Biochemist: The target is a DUF309 domain-containing protein from Planctomycetales.

Target sequence: MTGHGWAENRSYLLALDYFNYGFYWESHEEWERLLRGTGGDGLPGKFLKGLVKLSAAGVKVREHSIHGVRRHAASAGEVFADVAAEVGEEHYCGLEFTLLQFAADRAAQLTYKEQIDPGKPVRVFPFVLMPEPQTYA

Starting nanobody: QVQLQESGGGLVQAGGSLRLSCAASGSSISSYAVGWYRQAPGKLRELVAAILKSGETMYADSVKGRFTISRDNAKNTVYLQMNSLKAEDTAVYYCNAKRVPRGSFLSYWGQGTQVTVSS

Co-folded model of the target and the binder:
Amino acid sequence: MTGHGWAENRSYLLALDYFNYGFYWESHEEWERLLRGTGGDGLPGKFLKGLVKLSAAGVKVREHSIHGVRRHAASAGEVFADVAAEVGEEHYCGLEFTLLQFAADRAAQLTYKEQIDPGKPVRVFPFVLMPEPQTYA
Amino acid sequence: QVQLQESGGGLVQAGGSLRLSCAASGSSISSYAVGWYRQAPGKLRELVAAILKSGETMYADSVKGRFTISRDNAKNTVYLQMNSLKAEDTAVYYCNAKRVPRGSFLSYWGQGTQVTVSS
């Protein structure tokens, strides 16, 4: 996956759909697979690492791990800040960095006390990740 | 760089309303995504509401339906309208502005304004 080729990357888009519908483990696995395919140290790999950490926070909510949720979400926020500084643009792979930062902050504060049915997807984050192609001005 | 000054805090009875202002100077607020955070003594600072550069908004579950974030670019100010206030809304409220200029990620904080909700 590349910063230009993200819109045609089926795995990237599928993982976003999984995330937005509460399939956090599935989202994590798709982004992790994609991350490994990049070699891990370029801009696409660093960005995917942030998304992997954010989906891991969702998994930790389902495991009732309050400390795990906070740790993974905070780490995602740190990664997104580092990537944003390197990119120097408002968006990368269709997602806005300030949205990702506020989303990570919101995710880090999440507590979920209800019994989660392991066979039922539960959307725990009050935000969605909707990628938008950038328009030249 | 931007400087942020919060105002509009104070003492209010439960069920009441307050409007917080985050006045920006040194830069146009239209270049930033802006968030309101709050922190009660001994607790972690938490995101309450955010407004993106696009105008899209985000709210914590605990305030959804009661609080409204808005931006007035002509006045260089972001607002937090707080209705149906509860004792648990008592905190120092901080304004935060974020942007991604070339080669950097910038995040600026105001000094905070106290909101106290008496029951």

Structural biologist: All the structures and binding changes here are computed predictions, not measurements.

Biochemist: Numbering straight along each chain, what does p.Glu56Tyr do in the binder's CDR2?

Structural biologist: The variant is predicted to bind more tightly and becomes the baseline. The glutamate has no stable partner, whereas tyrosine rests against target Leu99 and hydrogen-bonds to the backbone of target Val128. A nonpolar ring tipped with a hydroxyl seems well suited to this spot.

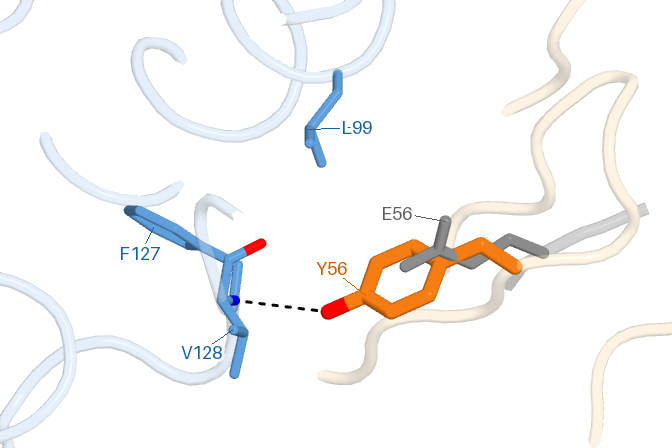
The p.Glu56Tyr site, with the old side chain gray, the new one orange, and target Leu99, Phe127 and Val128 blue. Only one of the repeated predictions is pictured each time, with dashes for its possible hydrogen bonds; the discussion ignores those that don't recur across predictions.

Biochemist: What about p.Tyr56Met/p.Val100Ile/p.Pro101Phe, which also reaches into CDR3?

Structural biologist: It ranks lower than the baseline. Methionine loses the tyrosine's hydrogen bond and only grazes target Leu99. Isoleucine trades valine's contact with target Ala84 for the Gly88 to Glu90 loop, and phenylalanine finds no lasting partner. Losing tyrosine is a plausible cost, though this trial doesn't isolate it.

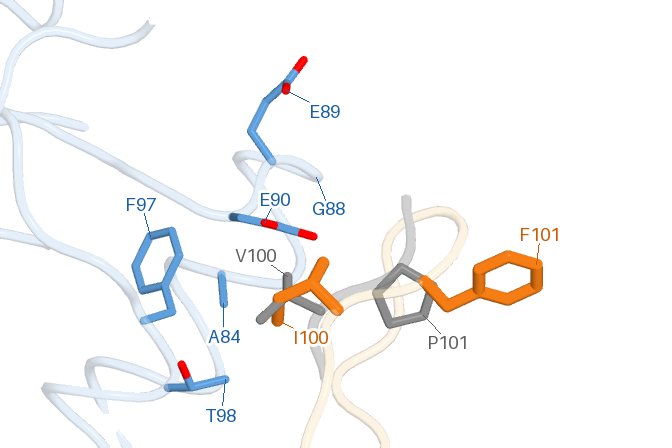
Substitutions p.Val100Ile/p.Pro101Phe beside target Ala84, Gly88, Glu89 and Glu90.

Biochemist: And p.Ala33Met/p.Leu52Trp/p.Met58Phe/p.Pro101Ser, spread over all three CDRs?

Structural biologist: That design is predicted to bind far more weakly. Binder positions 33 and 52 keep their partners around target Thr98, position 58 swaps target Phe127 for Pro126, and the serine makes no steady contact. In the framework, binder Tyr37 and Glu46 lose their bonds to target Asp105 and Arg106, so the added bulk may keep the nanobody from seating fully.

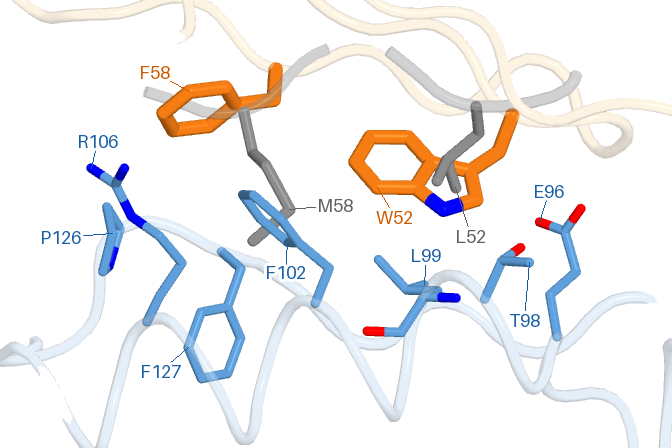
Substitutions p.Leu52Trp/p.Met58Phe with target Thr98, Leu99, Phe102, Pro126 and Phe127.

Biochemist: How does p.Tyr56Asn fare in CDR2?

Structural biologist: It ranks lower. Asparagine merely brushes target Glu132, giving up both the packing on target Leu99 and the bond to Val128. It can form hydrogen bonds, but probably lacks the ring's reach and nonpolar surface. Binder Tyr56 stays.

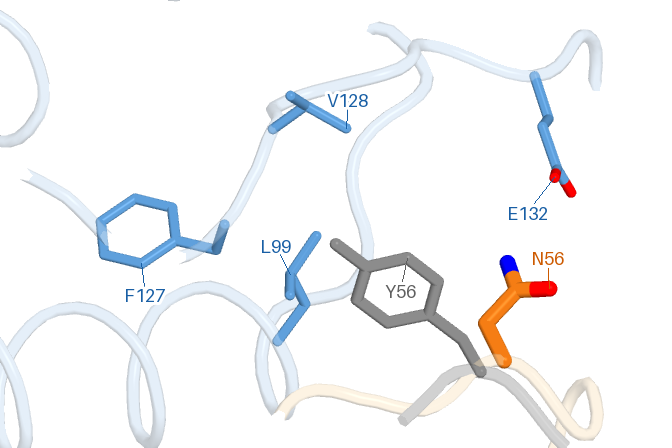
The p.Tyr56Asn site with target Leu99, Phe127, Val128 and Glu132.

Biochemist: What comes of p.Ala33Ser/p.Val34Tyr/p.Leu52Tyr/p.Asn96Phe, across the three CDRs?

Structural biologist: It ranks far lower, and the binder cannot be placed reliably. In the baseline, binder Ala33 and Leu52 lie against the target helix bearing Thr98 and Phe102, which binder Val34 and Asn96 just reach. Every replacement is larger, so crowding is possible, but there are no dependable new contacts to confirm it.

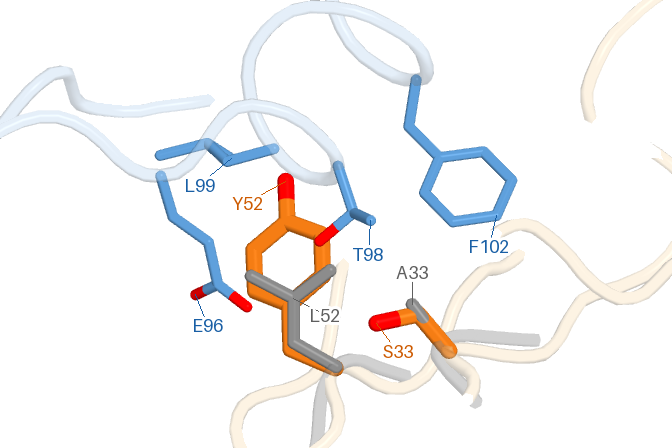
Substitutions p.Ala33Ser/p.Leu52Tyr laid onto the baseline pose, with target Glu96, Thr98, Leu99 and Phe102.

Biochemist: And p.Ala33Gly/p.Gly35Ser/p.Arg102His, in CDR1 and CDR3?

Structural biologist: Predicted binding is much weaker, again without a trustworthy arrangement. Beforehand, binder Ala33 meets target Thr98, binder Gly35 skims target Phe102, and binder Arg102 skims target Gly88 and Glu89. There may be no room for a side chain at position 35, but the three effects can't be separated.

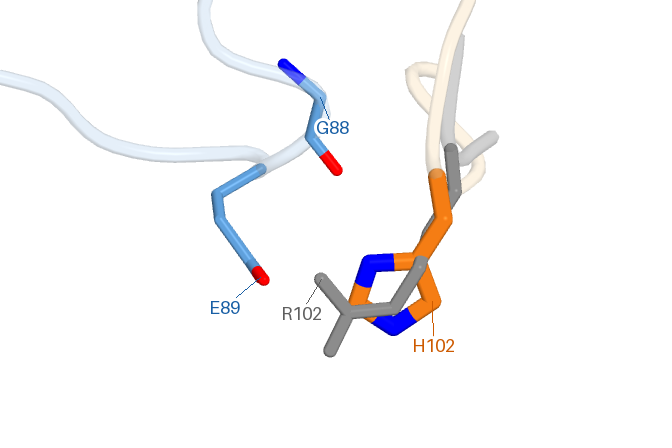
The p.Arg102His site near target Gly88 and Glu89.

Biochemist: What does p.Val100Pro do in CDR3?

Structural biologist: This one ranks lower. Proline leaves valine's partner, target Ala84, for target Glu90, Phe97 and Thr98. Those contacts don't explain the drop, although proline's rigid backbone might suit the surrounding loop poorly.

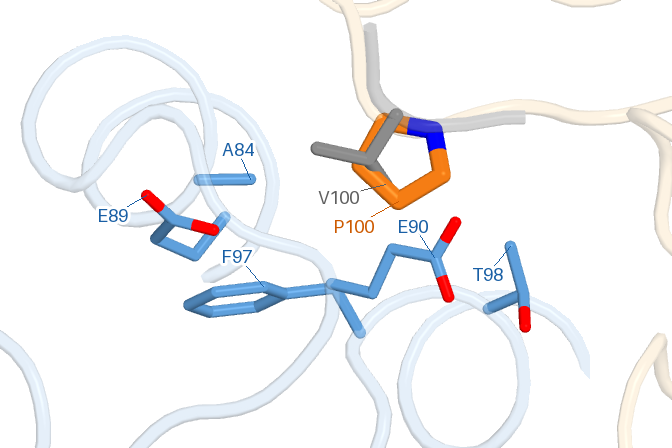
The p.Val100Pro site among target Ala84, Glu90, Phe97 and Thr98.

Biochemist: How about p.Met58Thr/p.Tyr59Phe/p.Arg102Asn, in CDR2 and CDR3?

Structural biologist: It is predicted to bind much more weakly. Threonine hydrogen-bonds to the backbone of target Pro126 and Phe127 but gives up methionine's packing on target Phe102. Binder position 59 still grazes target Pro126, and the asparagine loses arginine's light touch on the target loop. The new polar bonds may be poor compensation for lost hydrophobic contact.

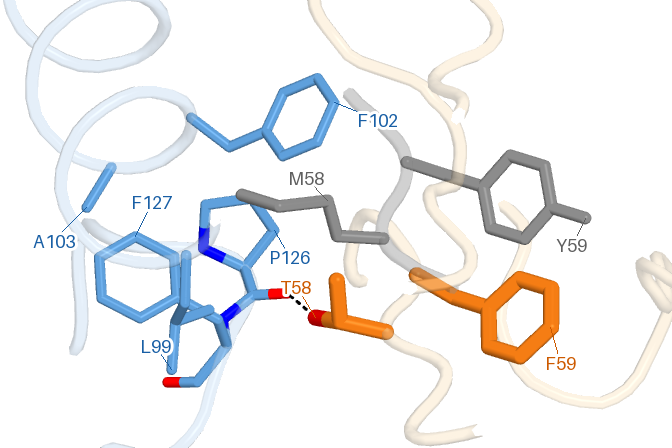
Substitutions p.Met58Thr/p.Tyr59Phe with target Phe102, Pro126 and Phe127.

Biochemist: What happens with p.Val100Pro/p.Pro101Ile/p.Phe105Leu, all in CDR3?

Structural biologist: It ranks higher, and all three substitutions enter the baseline. Binder Pro100 now lies against target Glu89 and Glu90, with binder Ile101 only lightly engaged. Leucine keeps phenylalanine's contacts with target Ala84 and Gln101 and adds Ala81. Binder Gly103 gains a backbone-to-backbone hydrogen bond with target Ala85, although salt bridges to target Glu90 and Asp105 disappear. Since p.Val100Pro alone ranks lower, its effect appears to depend on its neighbours, perhaps through loop shape.

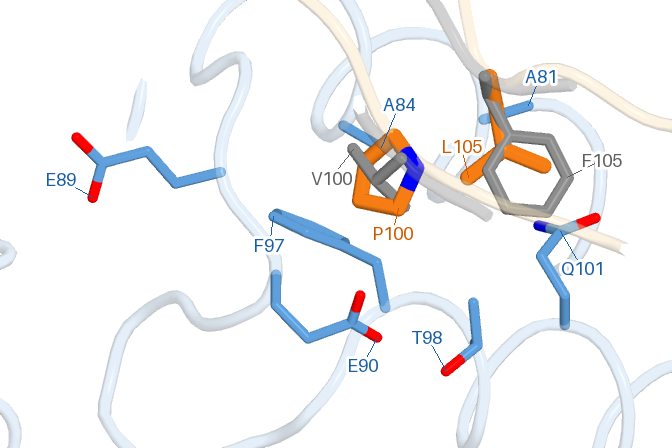
Substitutions p.Val100Pro/p.Phe105Leu with target Ala81, Ala84, Glu89, Glu90 and Gln101.

Biochemist: And p.Ser104Ala, in the same loop?

Structural biologist: The ranking is essentially unchanged, so the baseline keeps serine. Either residue only brushes target Ala85, suggesting that the hydroxyl contributes little.

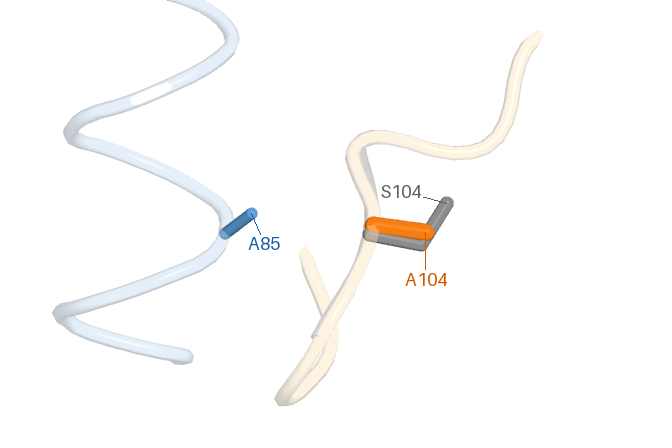
The p.Ser104Ala site beside target Ala85.

Biochemist: What about p.Ser31Arg/p.Ala33Gly/p.Tyr59Ala/p.Arg102Lys, touching each CDR?

Structural biologist: The combination is predicted to bind more tightly and becomes the baseline. Where binder Arg102 only skims the surface, lysine hydrogen-bonds to the backbone of target Glu86 and rests on Gly88. Binder position 31 still has no stable partner, position 59 still grazes target Pro126, and the glycine eases off target Thr98 and Phe102. Elsewhere, binder Leu44 and Tyr56 gain packing on target Gln109 and Val128, respectively. Lysine is a plausible contributor, but can't be credited alone.

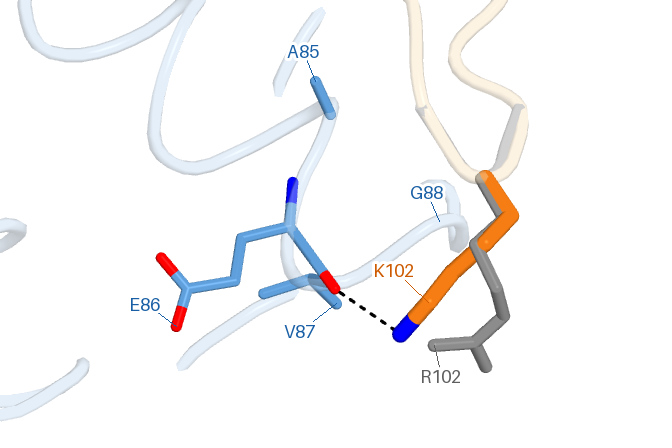
The p.Arg102Lys site with target Ala85, Glu86, Val87 and Gly88.

Biochemist: How does p.Gly35Glu/p.Tyr56Val/p.Lys102Ile/p.Leu105Phe compare, again across the CDRs?

Structural biologist: It ranks far lower, with no reliable placement. The substitutions remove the side chains at binder positions 56 and 102, which bond to target Val128 and Glu86, enlarge the residue facing target Ala84, and introduce a charge near target Phe102. Any of these could matter.

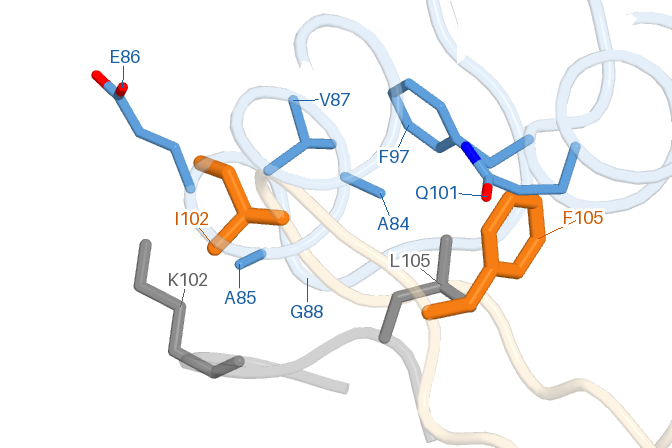
Substitutions p.Lys102Ile/p.Leu105Phe laid onto the baseline pose, with target Ala84, Glu86, Gly88 and Gln101.

Biochemist: And p.Gly35Lys by itself, in CDR1?

Structural biologist: Much weaker binding is predicted, and the binder's position becomes uncertain. The glycine just touches target Phe102, so a long, charged side chain probably crowds that ring. The earlier serine and glutamate variants fit this reading, though both carry other substitutions.

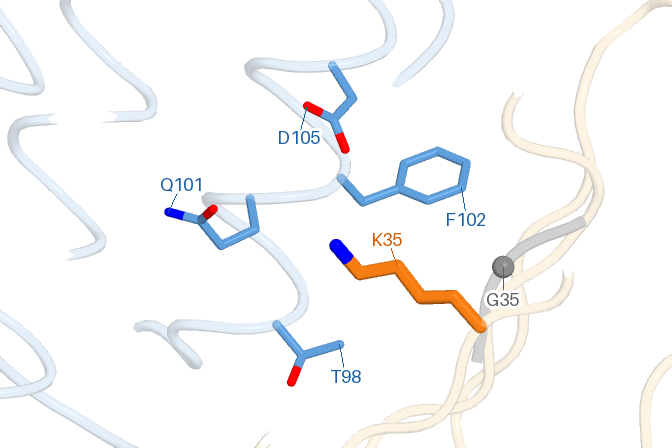
The p.Gly35Lys site with target Thr98, Gln101, Phe102 and Asp105.

Biochemist: What does p.Leu105Thr do in CDR3?

Structural biologist: It ranks lower. Threonine keeps contact with target Gln101 and adds a hydrogen bond to it, but loses leucine's packing on target Ala81 and Ala84. Those small nonpolar residues seem better served by a longer aliphatic side chain.

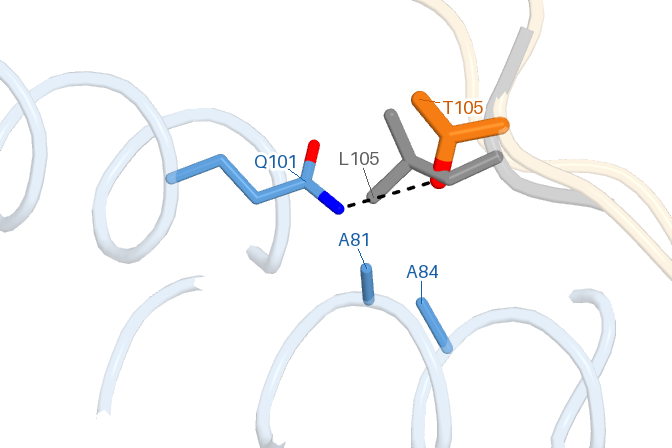
The p.Leu105Thr site with target Ala81, Ala84 and Gln101.

Biochemist: How about p.Leu52Phe/p.Lys102Tyr/p.Leu105Tyr, in CDR2 and CDR3?

Structural biologist: This variant is predicted to bind far more weakly. Binder Phe52 loses leucine's contact with target Glu96, and binder Tyr102 loses the bond to target Glu86. Binder Tyr105 keeps its position's packing and adds a hydrogen bond to target Thr98. The framework also loses its salt bridge and backbone bond to target Arg106, hinting that the larger rings shift the nanobody.

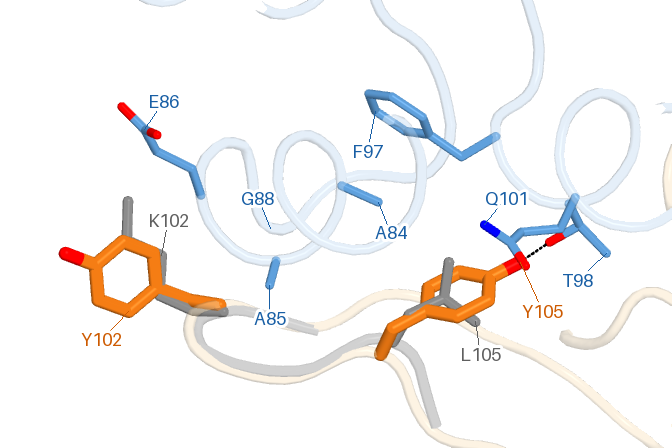
Substitutions p.Lys102Tyr/p.Leu105Tyr with target Ala84, Glu86, Gly88, Thr98 and Gln101.

Biochemist: What happens with p.Gly33Tyr in CDR1?

Structural biologist: It ranks much lower, and no dependable complex emerges. The glycine sits just within reach of target Thr98 and Phe102, where a tyrosine ring probably cannot fit.

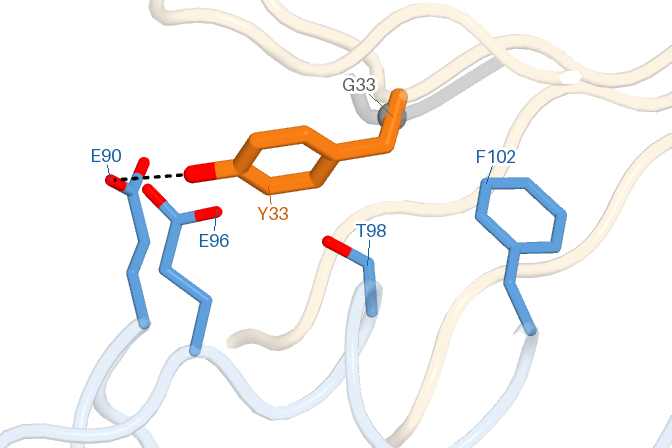
The p.Gly33Tyr site with target Glu90, Glu96, Thr98 and Phe102.

Biochemist: Which design ranks highest overall?

Structural biologist: The one carrying p.Ser31Arg/p.Ala33Gly/p.Glu56Tyr/p.Tyr59Ala/p.Val100Pro/p.Pro101Ile/p.Arg102Lys/p.Phe105Leu. It ranks far higher than the starting nanobody, and its interface is predicted with confidence.

Final sequence: QVQLQESGGGLVQAGGSLRLSCAASGSSISRYGVGWYRQAPGKLRELVAAILKSGYTMAADSVKGRFTISRDNAKNTVYLQMNSLKAEDTAVYYCNAKRPIKGSLLSYWGQGTQVTVSS

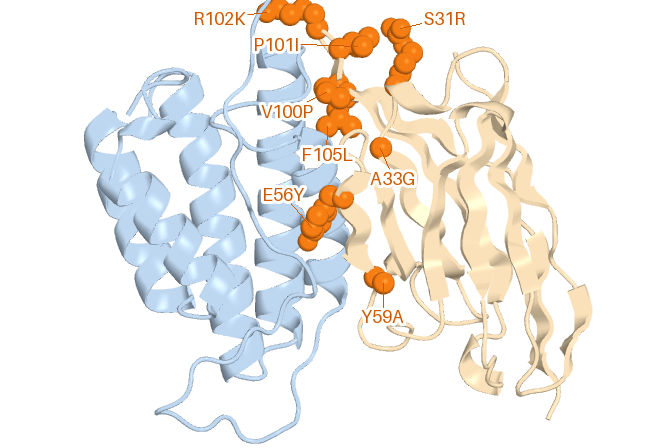
The whole final complex, with the target pale blue, the binder pale orange, and side chains that differ from the start as orange spheres.

Biochemist: So what does this target want from a binder?

Structural biologist: The predictions favor nonpolar cover for target Phe102, supplied by binder Tyr37, Leu47, Ala50, Leu52, Met58 and the stem of Lys98. Polar bonds flank it, from binder Tyr37 to target Asp105 and from binder Glu46 to target Arg106. Tyrosine is preferred at binder position 56, where it covers target Leu99 and reaches the backbone of Val128.

In CDR3, they favor Pro100, Ile101 and Leu105 as a set, with the leucine against target Ala81, Ala84 and Gln101, while binder Lys102 and Gly103 bond to the target backbone.

They disfavor replacing binder Gly35, putting bulk at position 33, or trading nonpolar packing for a hydrogen bond at position 105. Aromatic residues at binder position 52 and replacements for Met58 also look unfavorable, although that evidence comes only from combined substitutions.